Researcher: A phenylalanine sits on a helix at the heart of this site, with a leucine and an arginine nearby. The target is a Flavobacteriaceae protein containing an arginyl tRNA synthetase N-terminal domain, and the binder is a nanobody, numbered sequentially rather than by an antibody scheme.

Target: MRNLQEILKQHTQKAVEQLFSVQLENIELQQTKKEFEGDITIVIFPMLRQIKGNPEQIGQQIGTFLQENVKEVESFNVIKGFLNFSNFGFLLH

Starting binder: QVQLVETGGGLVQPGGSLRLSCAASGFTINPFLRGWARQVPGKGLEWVSYIVDDGSTWYQDSVKGRFTISRDNAKSTVYLQMNSLKPEDTAVYYCATVSEEYDYGPTGLSWGQGTQVTVSS

The two are predicted to dock like this:
């Protein structure tokens, strides 16, 4: 599973460009917090300078796009502005 | 570490008004985003409104035109003016801040203790 974080970043930029007509400058990925389900988290808040809207709905739209277009994404959830992905074969260290 | 204290909740009749305040302490750099979320009884947490460091704002559709978010950066305080209150606005209201002191991750998200707003005849 090489470059999963880069794959997610690239597809997130594509998603935002197609969904919101915005070219994102900042995409933050991090290890999903223990209280949430998932392996990798995309944080929605930095996008709010460029995309005004409900953080949950923005996360839901991006998550749906990635699940449909990125084979490594098994499932996703959106909690409090955090978009969490469960990914096939992903190992967090 | 930021501590957030909400005030201004209470019991009010439909059509009434309340002004919520959220003061931040233990933090000196203006946060990237200040906002309000609410926990409606029997439902999940939902975002109500936020104000970004550039002064731009957002409101969820159900409160648009009735609620106004504002801030006083010198006092590290964000406000939510709530007019024309409806029973469906009954919730615990939580203040939130997002800091970008070093990155946007979960370590930069802080919540207050919540303040109860009850709209009932």
């Amino acid at each position: 599973m090489r470059n999963l974080q880069e794959i997610l970043k690239q597809h997130t930029q594509k998603a935002v460009e197609q969904l919101f007509s915005v070219q994102l400058e900042n995409i933050e990925l991090q290890q999903t917090k223990k209280e949430f389900e998932g392996d990798i988290t995309i944080v929605i808040f930095p996008m709010l300078r460029q995309i005004k809207g409900n953080p949950e709905q923005i996360g839901q739209q991006i998550g749906t796009f990635l699940q449909e277009n990125v084979k490594e994404v098994e499932s996703f959830n959106v909690i409090k502005g955090f978009l969490n992905f469960s990914n096939f074969g992903f190992l967090l260290h | 570490q930021v501590q957030l204290v909400e005030t201004g909740g209470g019991l009010v009749q439909p059509g009434g008004s309340l002004r919520l305040s959220c003061a931040a302490s233990g933090f000196t750099i203006n946060p990237f985003l200040r906002g309000w979320a609410r926990q409606v009884p029997g439902k999940g947490l939902e975002w109500v409104s936020y104000i970004v460091d550039d002064g731009s704002t957002w409101y969820q559709d159900s409160v648009k035109g009735r609620f106004t978010i504002s801030r006083d950066n010198a006092k590290s305080t964000v406000y939510l003016q709530m007019n024309s209150l409806k029973p469906e606005d009954t919730a615990v209201y939580y203040c939130a801040t997002v800091s970008e002191e070093y990155d946007y991750g979960p370590t930069g998200l802080s919540w207050g203790q919540g303040t109860q707003v009850t709209v009932s005849s």

Modeller: That phenylalanine is the target's Phe45, covered by the binder's Phe32, Trp47, Val98 and Leu109. All structures and binding changes here are computed predictions, not laboratory measurements. Each design is compared with the template, the best binder so far.

Researcher: Does the design with V98E and G105M, both in CDR3, hold the target more tightly?

Modeller: Seemingly not; its predicted grip loosens. Val98 lies against the target's Phe45, whereas neither new residue finds a steady partner. The pose shifts, and Glu100 loses its salt bridge to the target's Arg49. A charge probably suits that aromatic surface poorly.

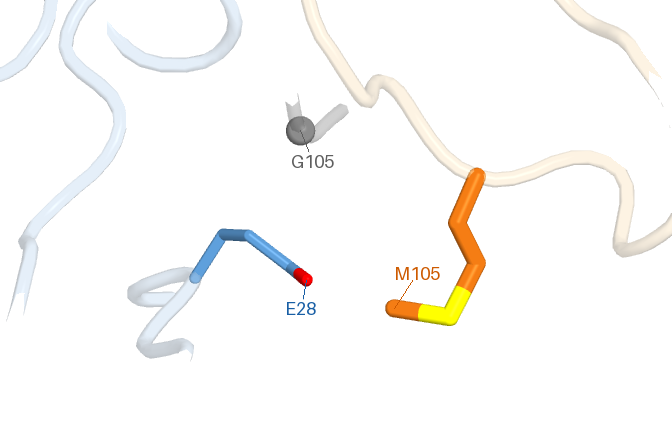
G105M near target Glu28, with the old side chain gray, the new one orange and the target blue. The close-ups each come from a single predicted structure, whose polar contacts are dashed; the description keeps to bonds found in a majority of the models.

Researcher: Say what Y104N and G105I, in CDR3, do to the interaction.

Modeller: They tighten it in the prediction, making this the template. Position 104 has no steady contact either way, but Ile105 rests against the target's Glu28, where glycine only grazed Gln30 and Phe82. Thr107 gains target Val43 and Leu109 gains Lys80, apparently outweighing Glu100's lost salt bridge.

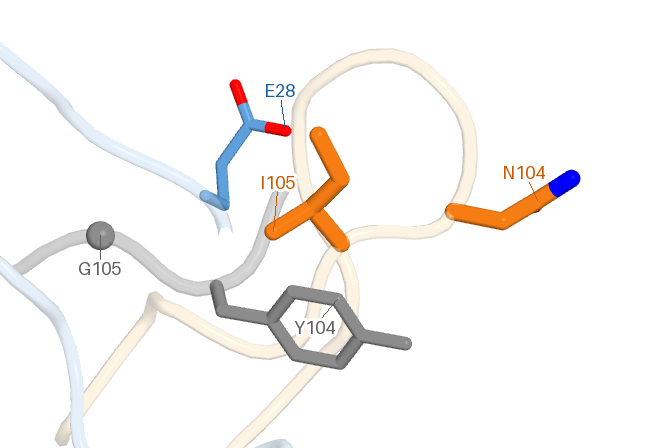
G105I and Y104N with target Glu28.

Researcher: My colleague thinks F32Y in CDR1 with S56R in CDR2 binds more poorly than the template. Is that true?

Modeller: Yes, far more poorly, as modelled. Tyr32 keeps phenylalanine's contacts with target Phe45, Pro46 and Arg49. Arg56 swaps serine's hydrogen bond to target Lys52 for one to Arg49's backbone. Burying a hydroxyl or crowding positive charges may cost something, but the contacts don't settle it.

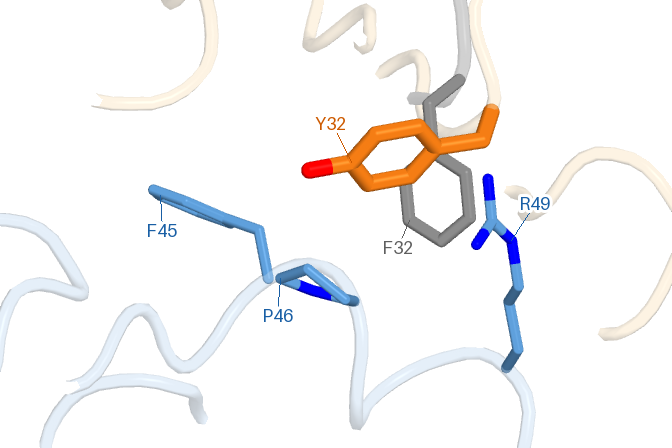
F32Y with target Phe45, Pro46 and Arg49.

Researcher: Do V52D, in CDR2, and I105G give a tighter hold?

Modeller: Seemingly not; the predicted grip loosens greatly. Val52 lies against target Arg49, while aspartate pairs with Lys52 instead, and Ser56 loses its bond to that lysine. Gly105 also gives up target Glu28. The new salt bridge apparently cannot replace the lost contacts.

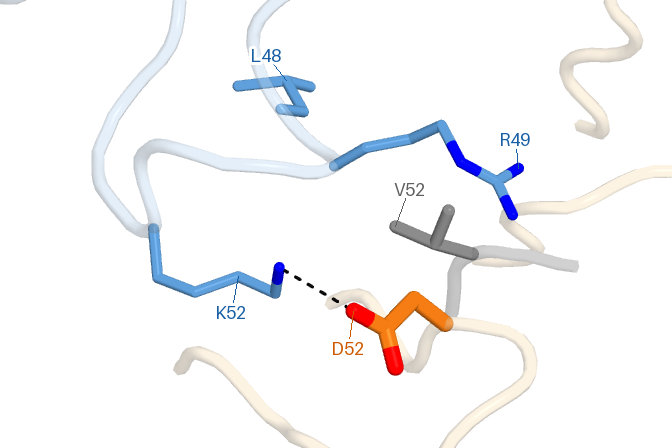
V52D with target Leu48, Arg49 and Lys52.

Researcher: What do D53R in CDR2 and T107I in CDR3 do?

Modeller: They loosen the modelled interaction. Ile107 extends threonine's contact with target Val43 to Glu28, Gln30 and Pro46. But Arg53 forfeits aspartate's salt bridge to target Arg49, and Val52 leaves that arginine too. Like charges probably repel here.

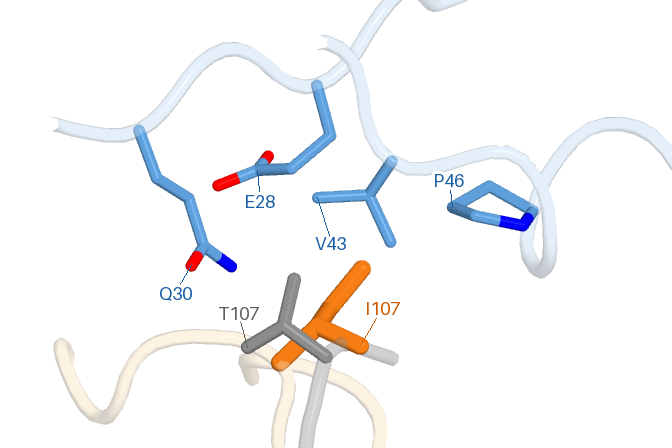
T107I with target Glu28, Gln30, Val43 and Pro46.

Researcher: Is my colleague right that L33F, in CDR1, with P106I binds more poorly?

Modeller: No, predicted binding is comparable, so the template stays. Leu33 only brushes target Leu48, while phenylalanine covers both Leu48 and Phe45. Ile106, though, loses proline's contact with target Pro46. Gain and loss may cancel.

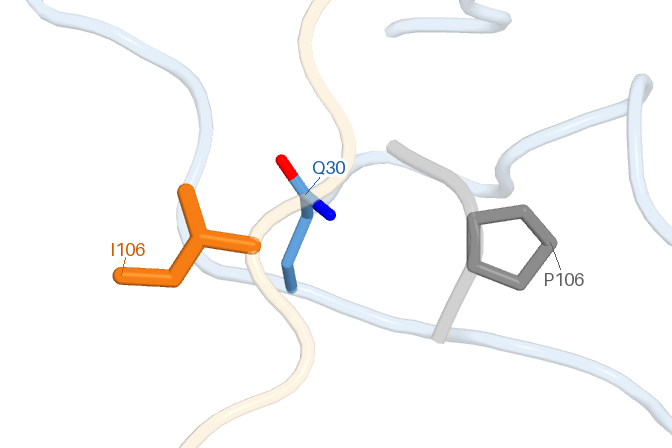
P106I with target Gln30.

Researcher: Does the design with D53N and I105A hold more tightly?

Modeller: Seemingly not; its computed grip stays similar. Asn53 replaces the salt bridge to target Arg49 with a hydrogen bond, suggesting that a neutral partner can serve. Ala105 loses target Glu28, so isoleucine's bulk looks dispensable.

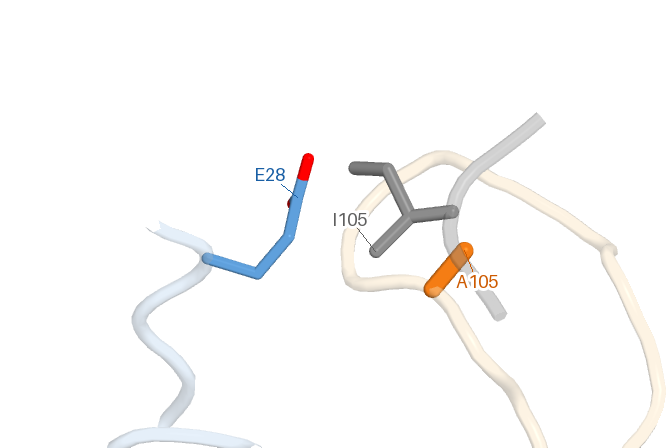
I105A with target Glu28.

Researcher: Say what Y50L and V52Q, in CDR2, do.

Modeller: They loosen the predicted interaction drastically, leaving no reliable binding arrangement. In the template, Tyr50 touches target Leu48, Lys52 and Pro55 and hydrogen-bonds to Gly53's backbone. Leucine lacks both ring and hydroxyl, and glutamine puts a polar group where Val52 meets target Arg49.

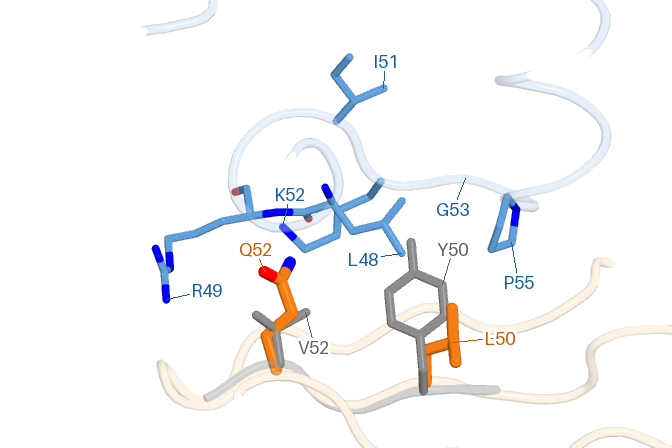
Y50L and V52Q, laid onto the earlier pose, with target Leu48, Arg49, Lys52, Gly53 and Pro55.

Researcher: My colleague expects poorer binding from Y50N with S56Y. Your opinion?

Modeller: The prediction agrees, by a wide margin, and the binder's placement is uncertain. Asparagine is probably too short to span Tyr50's patch, and Tyr56 replaces the small serine that bonds to target Lys52.

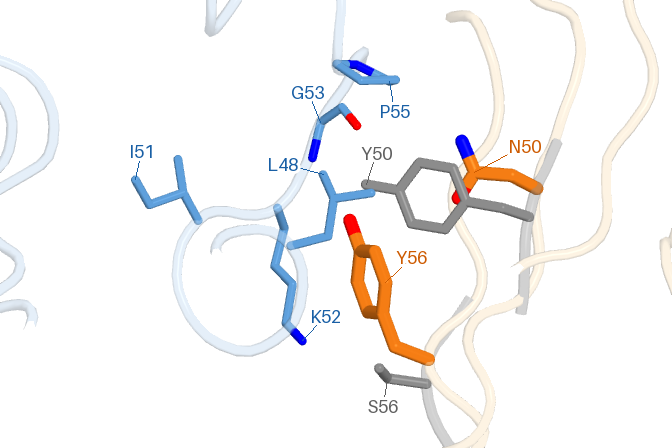
Y50N and S56Y with target Leu48, Lys52, Gly53 and Pro55.

Researcher: Do Y50E and T107P tighten the hold?

Modeller: Seemingly not; the modelled grip is far looser, again without a trustworthy pose. Glutamate brings charge to a largely nonpolar patch, and proline constrains the backbone where Thr107 meets target Val43. Tyr50's loss is the common thread in these uncertain poses.

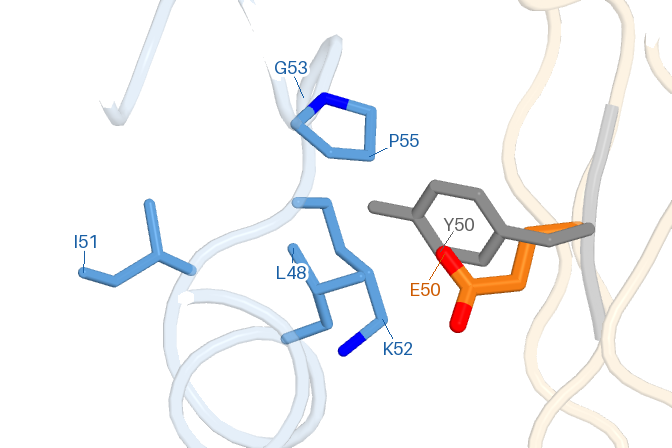
Y50E, laid onto the earlier pose, with target Leu48, Lys52, Gly53 and Pro55.

Researcher: What happens with I105P and P106L?

Modeller: The predicted interaction loosens. Position 105 moves from target Glu28 to Gln30 and Phe82, and 106 from Pro46 to Lys33. Thr107 loses target Val43, while Leu109 and Trp111 lose Lys80. Moving the proline probably reshapes CDR3 at its neighbours' expense.

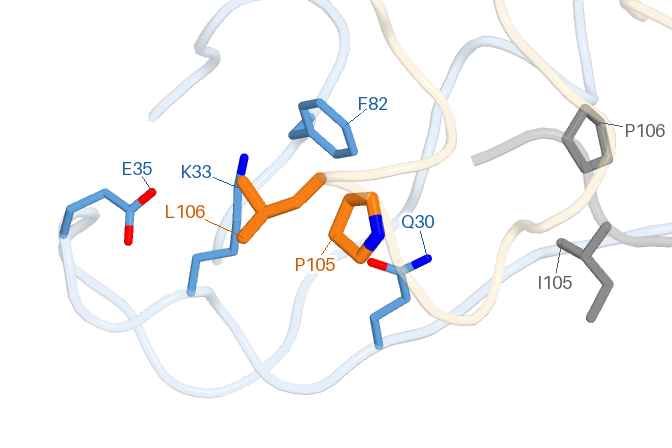
I105P and P106L with target Gln30, Lys33, Glu35 and Phe82.

Researcher: Does D53Y with CDR3's L109G bind more poorly, as my colleague thinks?

Modeller: Yes, much more poorly in the prediction. Leu109 fits against target Phe45, Lys80 and Phe82, and glycine keeps none of them. Tyr53 touches target Arg49 without a salt bridge. Since Asn53 is tolerated without one, I suspect the missing leucine more.

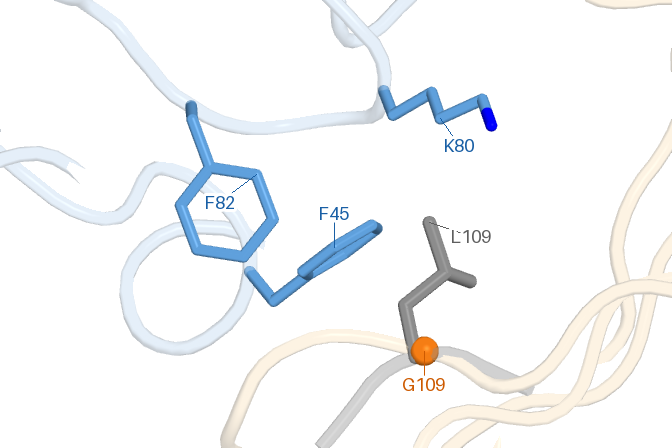
L109G with target Phe45, Lys80 and Phe82.

Researcher: Does the design with P106R and G108E, in CDR3, hold more tightly?

Modeller: Seemingly yes; its predicted grip tightens, and it becomes the template. Arg106 trades target Pro46 for Gln30, despite approaching the like charge of Lys33. Glu108 just reaches that lysine, where glycine had no partner, perhaps easing the repulsion. Thr107 gains hydrogen bonds to Glu28 and Gln30 on the target's edge, which may explain the improvement.

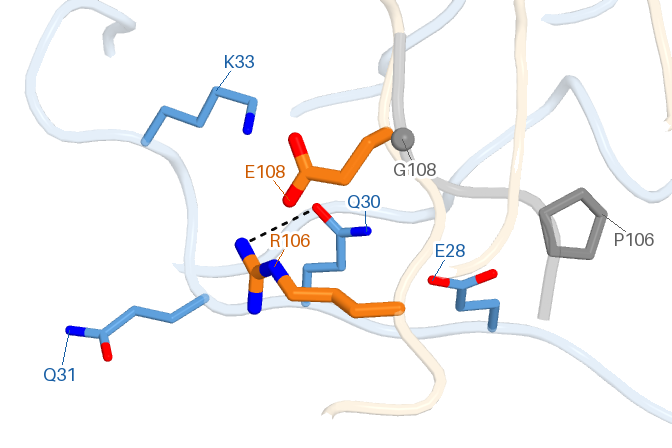
P106R and G108E with target Glu28, Gln30, Gln31 and Lys33.

Researcher: Say what Y50I and S56D do.

Modeller: They loosen the computed interaction greatly. Of tyrosine's target partners, Ile50 keeps only Pro55. Asp56 upgrades serine's hydrogen bond with target Lys52 to a salt bridge, and Asp54 joins in, but CDR3 loses several contacts. Charge pairing apparently cannot stand in for the ring.

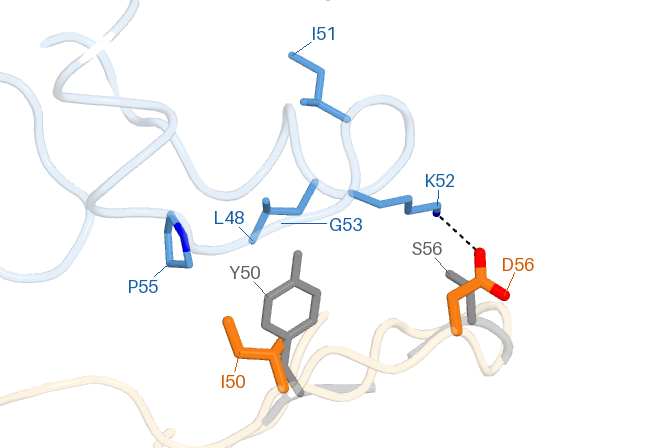
Y50I and S56D with target Leu48, Lys52, Gly53 and Pro55.

Researcher: My colleague thinks V52E with CDR3's E100D binds more poorly. True?

Modeller: Yes, far more poorly, as modelled. Like Asp52, Glu52 abandons target Arg49 for Lys52. The shorter Asp100 loses the salt bridge that Glu100 makes with Arg49 in this template, and CDR1 loses target Pro46 and Leu48. Position 52 seems to prefer a nonpolar side chain.

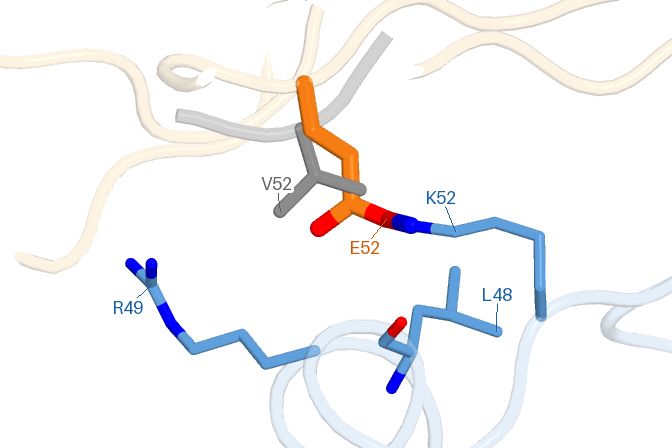
V52E with target Leu48, Arg49 and Lys52.

Researcher: Do F32L and Y50Q give a tighter hold?

Modeller: Seemingly not; the predicted grip loosens. Leu32 retains all of phenylalanine's partners, but Gln50 keeps only target Pro55 and loses the bond to Gly53. New framework contacts with target Lys80 apparently fall short of compensating.

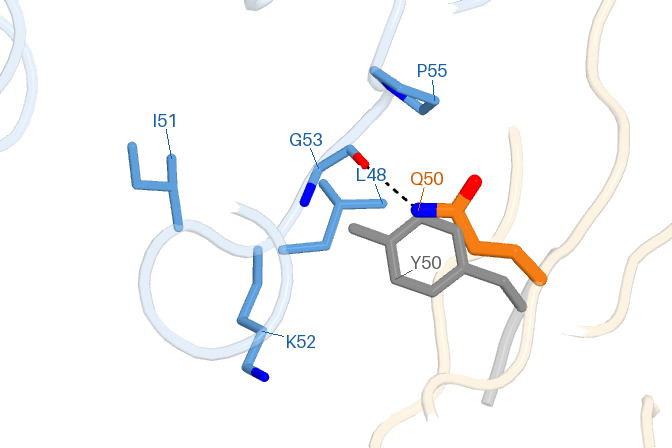
Y50Q with target Leu48, Lys52, Gly53 and Pro55.

Researcher: What do L33V and CDR2's D54N do?

Modeller: They tighten the modelled interaction and join the template. Val33 still touches target Leu48, and the binder's Asn54 hydrogen-bonds to the backbone of target Arg49, which aspartate only skimmed. An amide can donate such a bond, unlike a carboxylate. Val52 gains target Leu48 and Trp47 bonds to Lys80's backbone, though Tyr50 and Ser56 release Lys52. Neither change can take sole credit.

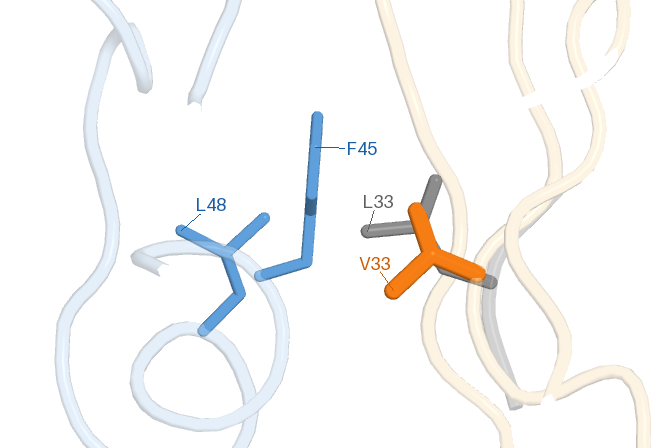
L33V with target Phe45 and Leu48.

Researcher: Is my colleague right that F32T with L109S binds more poorly?

Modeller: Yes, predicted binding is far weaker. Thr32 hardly reaches target Phe45 and Arg49, and Ser109 keeps only a faint touch on Phe82. Small polar residues probably leave the target's aromatic rings poorly covered, even though Val33 now meets Phe45.

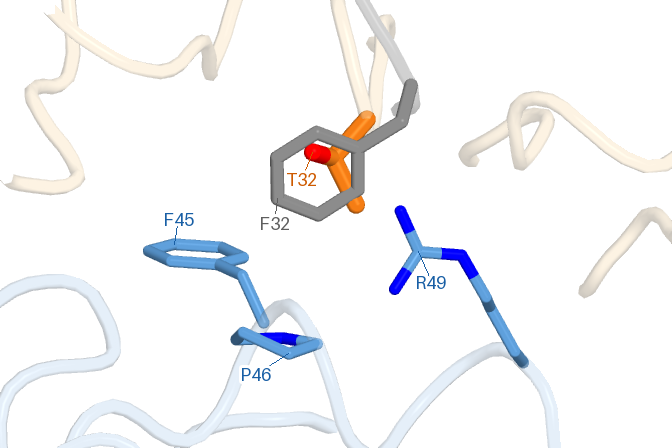
F32T with target Phe45, Pro46 and Arg49.

Researcher: Does the design with F32L and N54T hold more tightly?

Modeller: Seemingly not; its predicted grip stays similar, so the template stands. Leu32 again keeps phenylalanine's partners, and Thr54 leans on target Arg49 without asparagine's hydrogen bond. Leucine's tolerance here suggests that Y50Q drives the loss when paired with F32L.

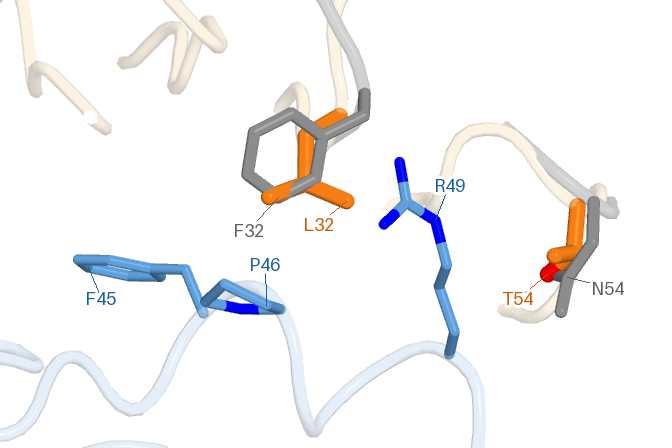
F32L and N54T with target Phe45, Pro46 and Arg49.

Researcher: Which design is best overall?

Modeller: The one carrying L33V, D54N, Y104N, G105I, P106R and G108E. It is predicted to bind far better than the start, with a confidently modelled interface in which Glu108 forms a salt bridge with target Lys33.

Final binder: QVQLVETGGGLVQPGGSLRLSCAASGFTINPFVRGWARQVPGKGLEWVSYIVDNGSTWYQDSVKGRFTISRDNAKSTVYLQMNSLKPEDTAVYYCATVSEEYDNIRTELSWGQGTQVTVSS

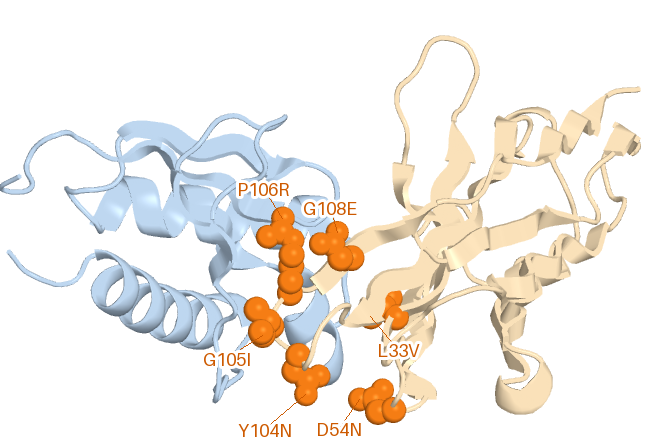
The whole complex, target pale blue and binder pale orange, with side chains that differ from the start as orange spheres.

Researcher: What does this target want from a binder?

Modeller: The predictions favor nonpolar cover over the target's Phe45 and Phe82, from phenylalanine or leucine at binder position 32, Trp47, Val98 and Leu109. They favor Tyr50, with its ring against target Leu48 and Pro55 and its hydrogen bond to Gly53. Around target Arg49, they favor Val52, aspartate or asparagine at 53, and asparagine or threonine at 54. At the polar edge, Arg106, Thr107 and Glu108 suit target Glu28, Gln30 and Lys33.

Because the changes come in pairs, individual effects remain inferences. Still, the predictions argue against replacing Tyr50, putting small polar residues at 32 or 109, placing acids at 52 or 98, or using arginine at 53. They give no reason to trade close packing for a salt bridge to target Lys52.